Tuning an antibody against a DHHA1 domain-containing protein

Our target is a DHHA1 domain-containing protein from a Flavobacteriales bacterium: MNYGLSVKGVRLAAFFMERPDRVKISMRSKGLLPVDRFLSAHFDGGGHANAAGGQSTAPLPEVVARFMELLPSFIAAHPE

We start from this antibody Fv, its heavy chain (HC) and light chain (LC) each numbered sequentially: VH: EVQLQQSGTVLARPGTSVKMSCKASGYTFDNYLVHWVKQRPGQGLEWIGSIVPVFGIANYKQKFKGKAKLTAVTSASTAYMEVNSLTNEDSAVYYCTRGPINPPPEYWGQGTLVTVSA VL: DIQMTQTTSSLSASLGDRVTIGCRASQDISNLLNWYQQKPDGAVRLLIYYASNLHSGVPSRFSGSGSGTHFSLTISNLEQEDIGTYFCHQFNSYPLTFGSGTKLEIK

The two are predicted to dock like this:
């Protein structure tokens, strides 16, 4: 099951892909919004500043909830 | 300014359902979780569940699975909770909240009182 | 599930006192703990977030400390408006859980 997020007012997209034993997360951004640092800090991830991946073994509802809890702090730390 | 405005008091009979609302204003509703919290008279706070409005994905405390249903209508910036098969144990104040979150601020609705009586 | 324990269910203190309310988690929750105040009329507000950060608009006489499994909320120079019930709340793991609350009364 795949879910896509585009954040209003922020050039950022996130995708959640459910796997049998984990959730994979993909993020893309434009500009100075280092999604690789977000994913490496919180979702066992990495990549490039504008295109990165992460993962979690928690159930999908919990992964998405955690992501949404953490995202505002990340956006606030990187104003445009 | 941010507000979470909840629907009014409900007087309900056992065995029926109630659907209550939580209307958000002053922020981008789609981007934030909405949590629901129950408080029976003279009791503490109990987390029911949360919803991600943009996806409609809900996460529930086990005891509320099948008992409570969380939904959201993003075009109306409104979250809903429906509680079915009402009993006296469901008589409570129900809060919606935008939190926990970092950075704050958090916002709490004023609560919806549900009274279940024969 | 993570159990949050507030062993003191009620506390009576005098104006100007310094009071400390404890909260213990059944597992390590790092600093993912908030403190809330519920006024007698039912209104709930956040006091302290991420264990130790003062929420905007909350008087500086409130402070929080702790990490891991032991947390405390301190109110210095107690005022009449501080009457209410104080809850700790963990958001490290689902299901999210609250402590049972500590009711603060003024002598």
């Amino acid at each position: 099951m795949n879910y896509g997020l585009s954040v209003k007012g922020v050039r950022l997209a996130a995708f959640f892909m459910e796997r049998p034993d984990r959730v994979k997360i993909s993020m893309r951004s434009k500009g100075l919004l280092p999604v690789d640092r977000f994913l490496s800090a919180h979702f066992d991830g990495g990549g490039h500043a504008n295109a990165a991946g992460g993962q979690s073994t928690a159930p999908l509802p919990e992964v998405v909830a955690r992501f949404m809890e953490l995202l505002p702090s990340f956006i606030a730390a990187h104003p445009e | 300014e941010v507000q979470l405005q909840q629907s009014g008091t409900v007087l309900a009979r056992p065995g029926t359902s109630v659907k209550m609302s939580c209307k958000a204003s002053g922020y981008t509703f789609d981007n934030y979780l909405v949590h629901w919290v129950k408080q029976r008279p003279g009791q503490g706070l109990e987390w029911i569940g949360s919803i991600v409005p943009v996806f409609g994905i809900a996460n529930y405390k086990q005891k509320f699975k099948g008992k409570a249903k969380l939904t959201a209508v993003t075009s109306a910036s409104t979250a809903y909770m429906e509680v079915n098969s009402l009993t006296n144990e469901d008589s409570a104040v129900y809060y919606c909240t935008r939190g926990p979150i970092n950075p704050p601020p958090e916002y709490w609705g004023q609560g919806t009182l549900v009274t279940v009586s024969a | 599930d993570i159990q949050m324990t507030q062993t003191t269910s009620s506390l009576s203190a005098s104006l100007g006192d310094r009071v400390t309310i404890g909260c213990r988690a059944s597992q390590d929750i790092s600093n993912l703990l908030n403190w809330y105040q519920q006024k007698p009329d039912g209104a709930v507000r956040l006091l302290i977030y991420y264990a130790s950060n003062l929420h905007s608009g909350v008087p500086s006489r409130f402070s929080g400390s702790g990490s891991g499994t032991h947390f405390s909320l301190t109110i210095s120079n107690l005022e009449q408006e501080d009457i209410g019930t104080y809850f700790c709340h963990q958001f490290n793991s689902y299901p999210l859980t609250f402590g049972s609350g500590t009711k603060l009364e003024i002598k």

Every structure and binding change here is a computer's prediction, not an observation.

We begin with HC Y32R, HC N59R and LC S93L, and predicted binding is weaker. Originally, HC Y32 rests on target P72, HC N59 rests on target P61, and LC S93 grazes target R66. Long, charged arginines may be poor partners for those prolines, but the variant cannot be placed reliably, so that is a guess.

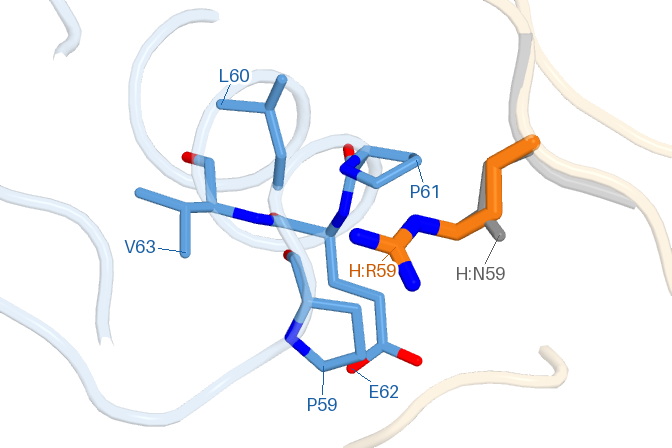
HC N59R is overlaid on the earlier pose near target P61 and E62, with the old side chain gray, the new one orange and target residues blue. Each close-up shows one of several predicted models, with close polar atoms joined by dashes; some don't hold up in repeat predictions, and the text doesn't count them.

Next come HC V52M, HC F55I and LC Y94H. According to the prediction, this variant binds worse than the running best, still our starting design. HC F55 normally lies across target Y3, G4, L5, F16 and V64, HC V52 meets target V64 and M68, and LC Y94 meets target E62 and A65. The new contacts are uncertain, but giving up two large rings plausibly costs packing.

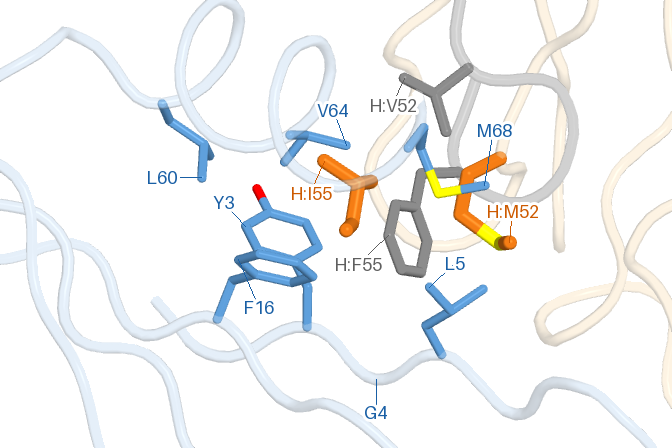
HC F55I and V52M appear with target Y3, L5, F16, V64 and M68.

Round three tries HC F29S, I57L and N102L, and loses on predicted affinity. Beforehand, HC F29 has no lasting contact, HC I57 sits against target Y3, P61 and V64, and HC N102 skims target E69, L70, P72 and S73. Without a dependable new structure, we cannot assign blame.

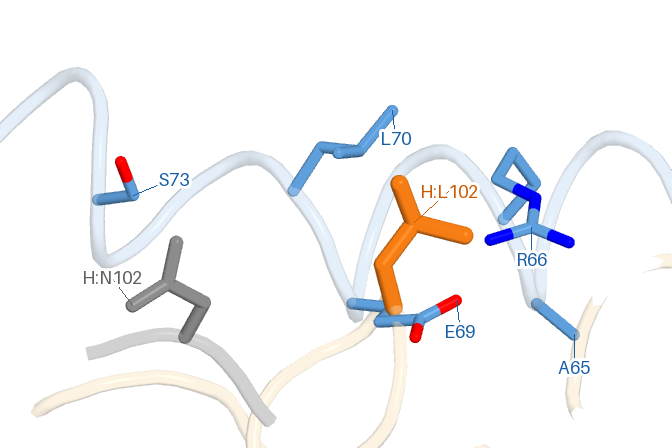
HC N102L is overlaid on the earlier pose near target E69, L70 and S73.

HC P100D with LC Y94F makes the modelled binder less sticky. HC P100 lightly touches target E69, so an aspartate might be repelled there, while LC 94 loses its hydroxyl beside target E62 and A65. The variant's position is too uncertain to check either effect.

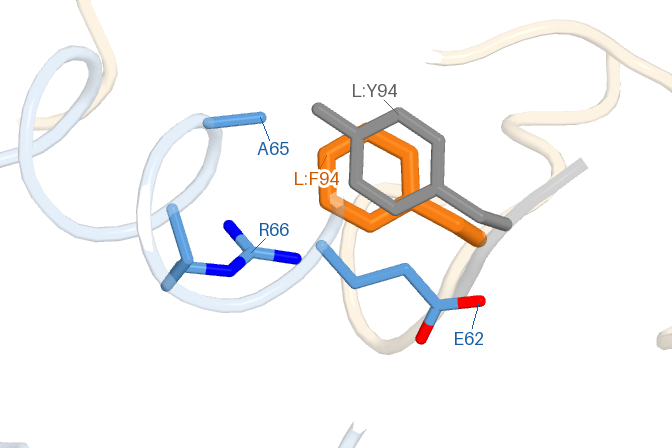
LC Y94F is shown with target E62, A65 and R66.

Following HC P103L, LC L32S and LC S93G, the complex is predicted to be less stable. HC P103 had leaned on target P72 and S73, while the two LC residues made little or no contact. Losing a proline and adding a glycine may loosen the loops, though no clear pose emerges.

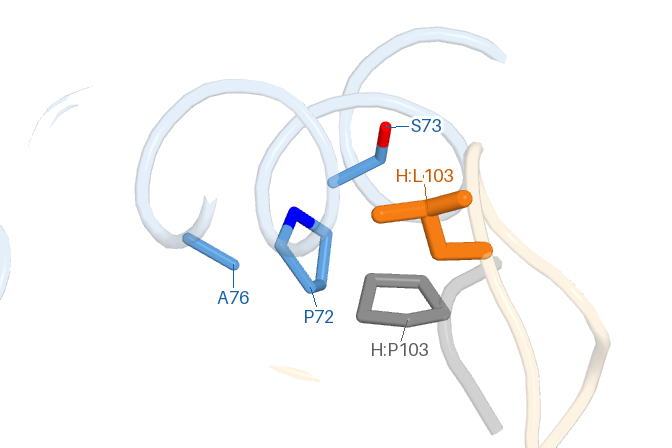
HC P103L is overlaid on the earlier pose near target P72, S73 and A76.

After HC N102E, LC Y94F and LC L96R, computed binding is stronger. LC L96 had no steady partner, but the arginine forms a salt bridge with target E69, despite the like charge of target R66 nearby. HC E102 settles against target S73 with a backbone-to-backbone hydrogen bond, and LC F94 keeps the packing on target E62 and A65. HC N59 also gains hydrogen bonds to the backbone of target P61 and E62. The salt bridge is an appealing explanation, but the swaps come together, and we carry all three forward.

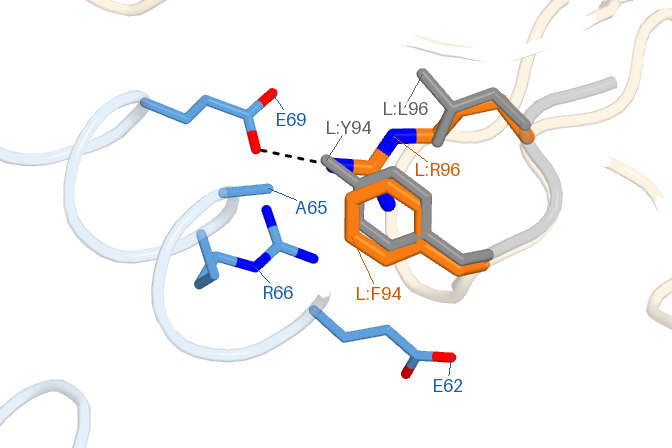
LC Y94F and L96R appear with target E62, A65, R66 and E69.

Now we add HC L33W and P100I, and the prediction says the variant binds far worse than the running best. HC L33 fits against A65 and M68 on a target helix, and HC P100 only brushes target E69. Tryptophan may be too bulky for that fit, but we have no trustworthy pose to show it.

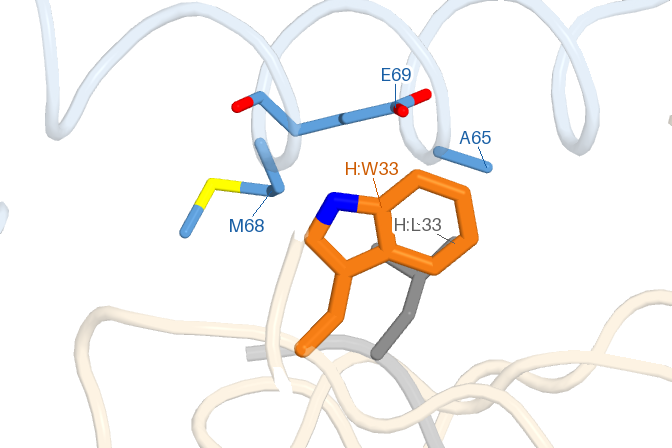
HC L33W is shown with target A65, M68 and E69.

Round eight is a single swap, HC G99L, and it wins on predicted affinity by a wide margin. Neither the glycine nor the leucine holds a steady target contact here. Instead, HC I101 comes to rest on target E69 and L70, while target S73 loses its backbone bond with HC E102 and its packing with HC P103. Leucine restricts the backbone more than glycine, so it probably reshapes the loop. We keep it.

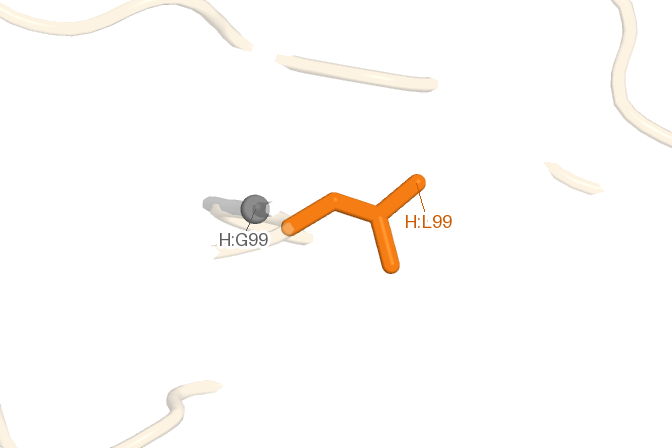
HC G99L is shown with no target residue close enough to draw.

LC N92E and F94R leave the modelled binder far less sticky. LC 92 keeps its backbone hydrogen bond to target R66. LC 94 trades its packing on target E62 and A65 for a salt bridge with target E69, and contacts from HC F55 to target F16 and HC N59 to target E62 disappear. With LC R96 already there, a second arginine may not repay the lost ring.

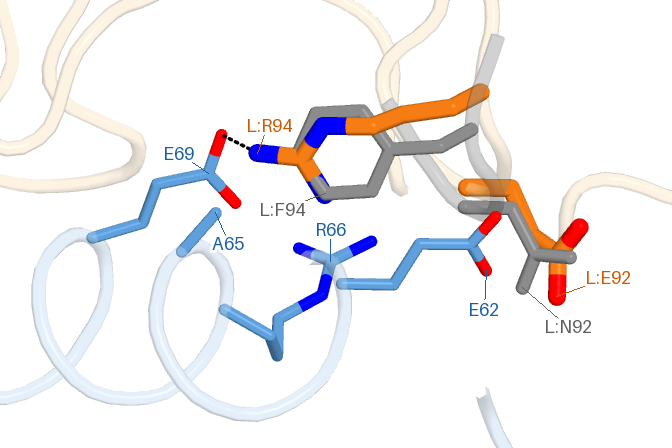
LC F94R and N92E appear with target E62, A65, R66 and E69.

Following HC V54K and LC Y50H, the computed complex is about as stable as before. Lysine touches target L5 as valine did, presumably through its hydrocarbon stem, and LC 50 has no regular partner either way. HC F55 leaves target F16 and LC N92 loses its bond to target R66, at no evident net cost. The running best stands.

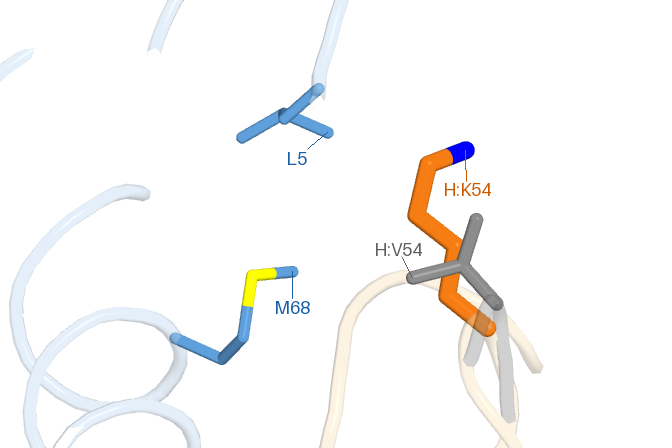
HC V54K is shown with target L5 and M68.

After HC F29S, HC E102G and LC F94Y, predicted binding is weaker. HC 29 still has no partner. The tyrosine adds a hydrogen bond to target E69, but the glycine gives up a hydrogen bond and packing at target S73. HC V52, V54 and I57 also slip off target A65, L5 and V64, respectively. Those losses seem to outweigh the new bond.

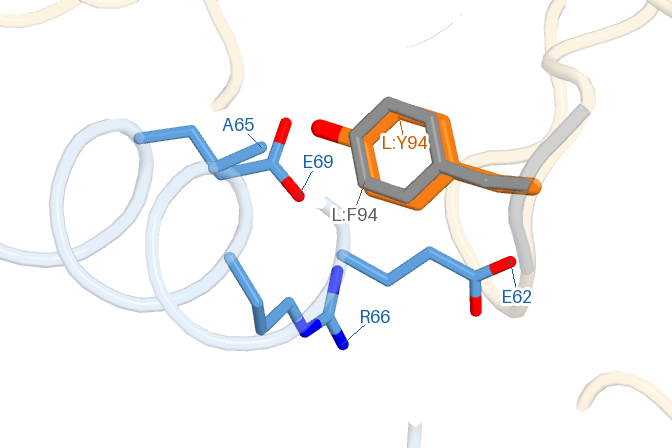
LC F94Y appears with target E62, A65, R66 and E69.

Round twelve brings HC P100D, HC P105E and LC Y50H, and the variant is predicted to bind better than the running best. None of these positions steadily touches the target, before or after, and HC I101 even loses target L70, so the contacts don't explain the gain. All three swaps stay, including HC P100D, which lost earlier in different company.

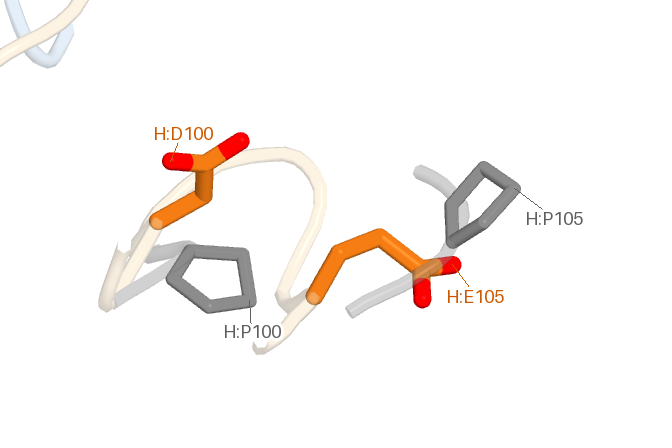
HC P100D and P105E are shown with no target residue close enough to draw.

HC I57V, on its own, roughly ties on predicted affinity. One carbon shorter, valine still reaches target Y3 and P61 but not V64, which suggests that this last contact is dispensable. We stay with isoleucine.

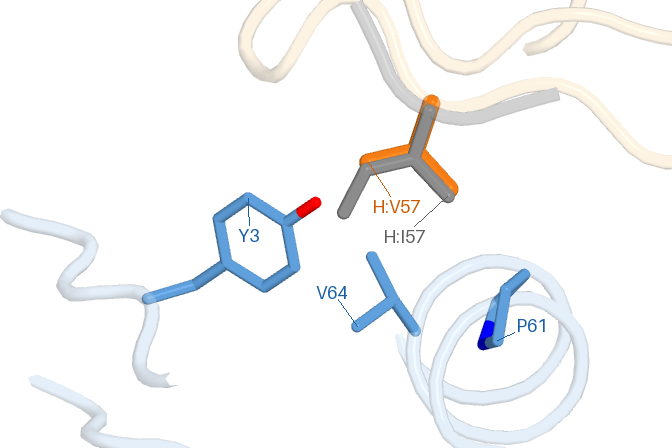
HC I57V is shown with target Y3, P61 and V64.

HC E102G and LC F94Y return without HC F29S, and render the binder less sticky in the model. Again the tyrosine bonds to target E69, and the glycine scarcely reaches target S73, where glutamate had packed. HC I101 regains target L70, apparently without making up the difference.

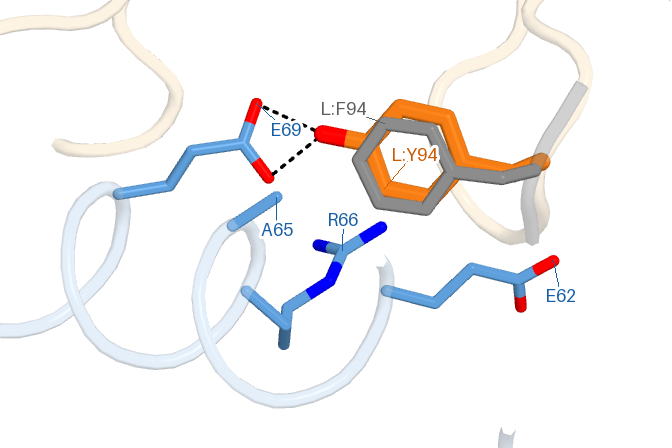
LC F94Y is drawn beside target E62, A65, R66 and E69.

Following HC V54L, HC L99I and LC F94Y, the complex is expected to be less stable. HC 54 still meets target L5, HC 99 still lacks a steady contact, and the tyrosine again bonds to target E69. Other HC residues gain contacts with target M68, L70 and S73, so the contacts leave this loss unexplained.

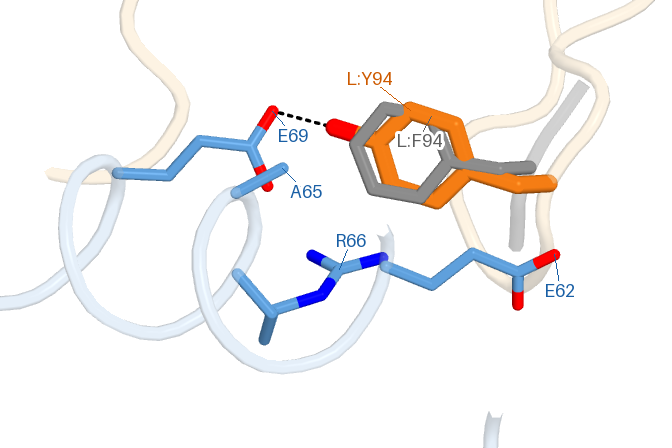
Target E62, A65, R66 and E69 are shown around LC F94Y.

After HC F29S and L33I, predicted binding is stronger, and we keep both. HC 29 remains without a partner, while HC 33 holds target A65 and exchanges target E69 for M68. The pose shifts: HC N31 now lies against target L5 and bonds to the backbone of target S6, and HC H35 hydrogen-bonds to target E69. Meanwhile HC Y32, V52 and V54 let go of target P72, A65 and L5, respectively. Either isoleucine's different branching or the removal of the phenylalanine could be reseating the loop.

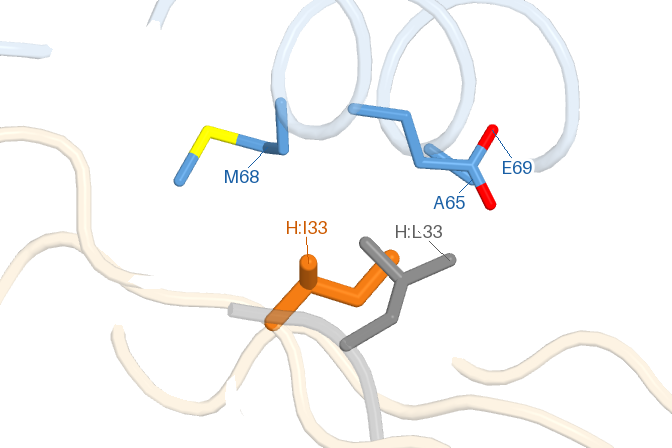
HC L33I appears with target A65, M68 and E69.

That gives us the overall best, predicted to bind far better than the start. It carries HC F29S, L33I, G99L, P100D, N102E and P105E, with LC Y50H, Y94F and L96R: VH: EVQLQQSGTVLARPGTSVKMSCKASGYTSDNYIVHWVKQRPGQGLEWIGSIVPVFGIANYKQKFKGKAKLTAVTSASTAYMEVNSLTNEDSAVYYCTRLDIEPPEEYWGQGTLVTVSA VL: DIQMTQTTSSLSASLGDRVTIGCRASQDISNLLNWYQQKPDGAVRLLIYHASNLHSGVPSRFSGSGSGTHFSLTISNLEQEDIGTYFCHQFNSFPRTFGSGTKLEIK

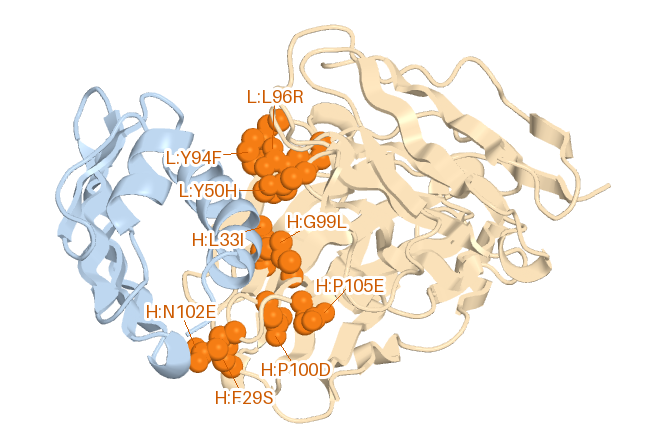
The whole final complex has the target in pale blue, the binder in pale orange and the side chains changed from the start as orange spheres.

So what does this target want? The predictions favor broad hydrophobic coverage of its strands and helix. That means an aromatic HC F55 over target Y3, L5 and F16, compact aliphatic residues at HC 33, 52 and 57 along target P61 to M68, and LC F94 against target E62 and A65. HC L99 is the one swap with an individually demonstrated predicted gain, and in the final pose both it and HC I101 reach target P72.

Around that core, they favor polar partners. Target E69 takes a positive LC R96 and a hydrogen bond from HC H35, target S73 bonds to LC H50, and HC N31, N59 and E102 bond to the target's backbone at S6, P61 and G9.

They lean against tryptophan at HC 33, glycine at HC 102, losing the ring at HC 55, and replacing LC F94 with arginine or tyrosine, though each comes only alongside other swaps. In these predictions, an extra polar bond is no guarantee of tighter binding, especially when packing is lost with it.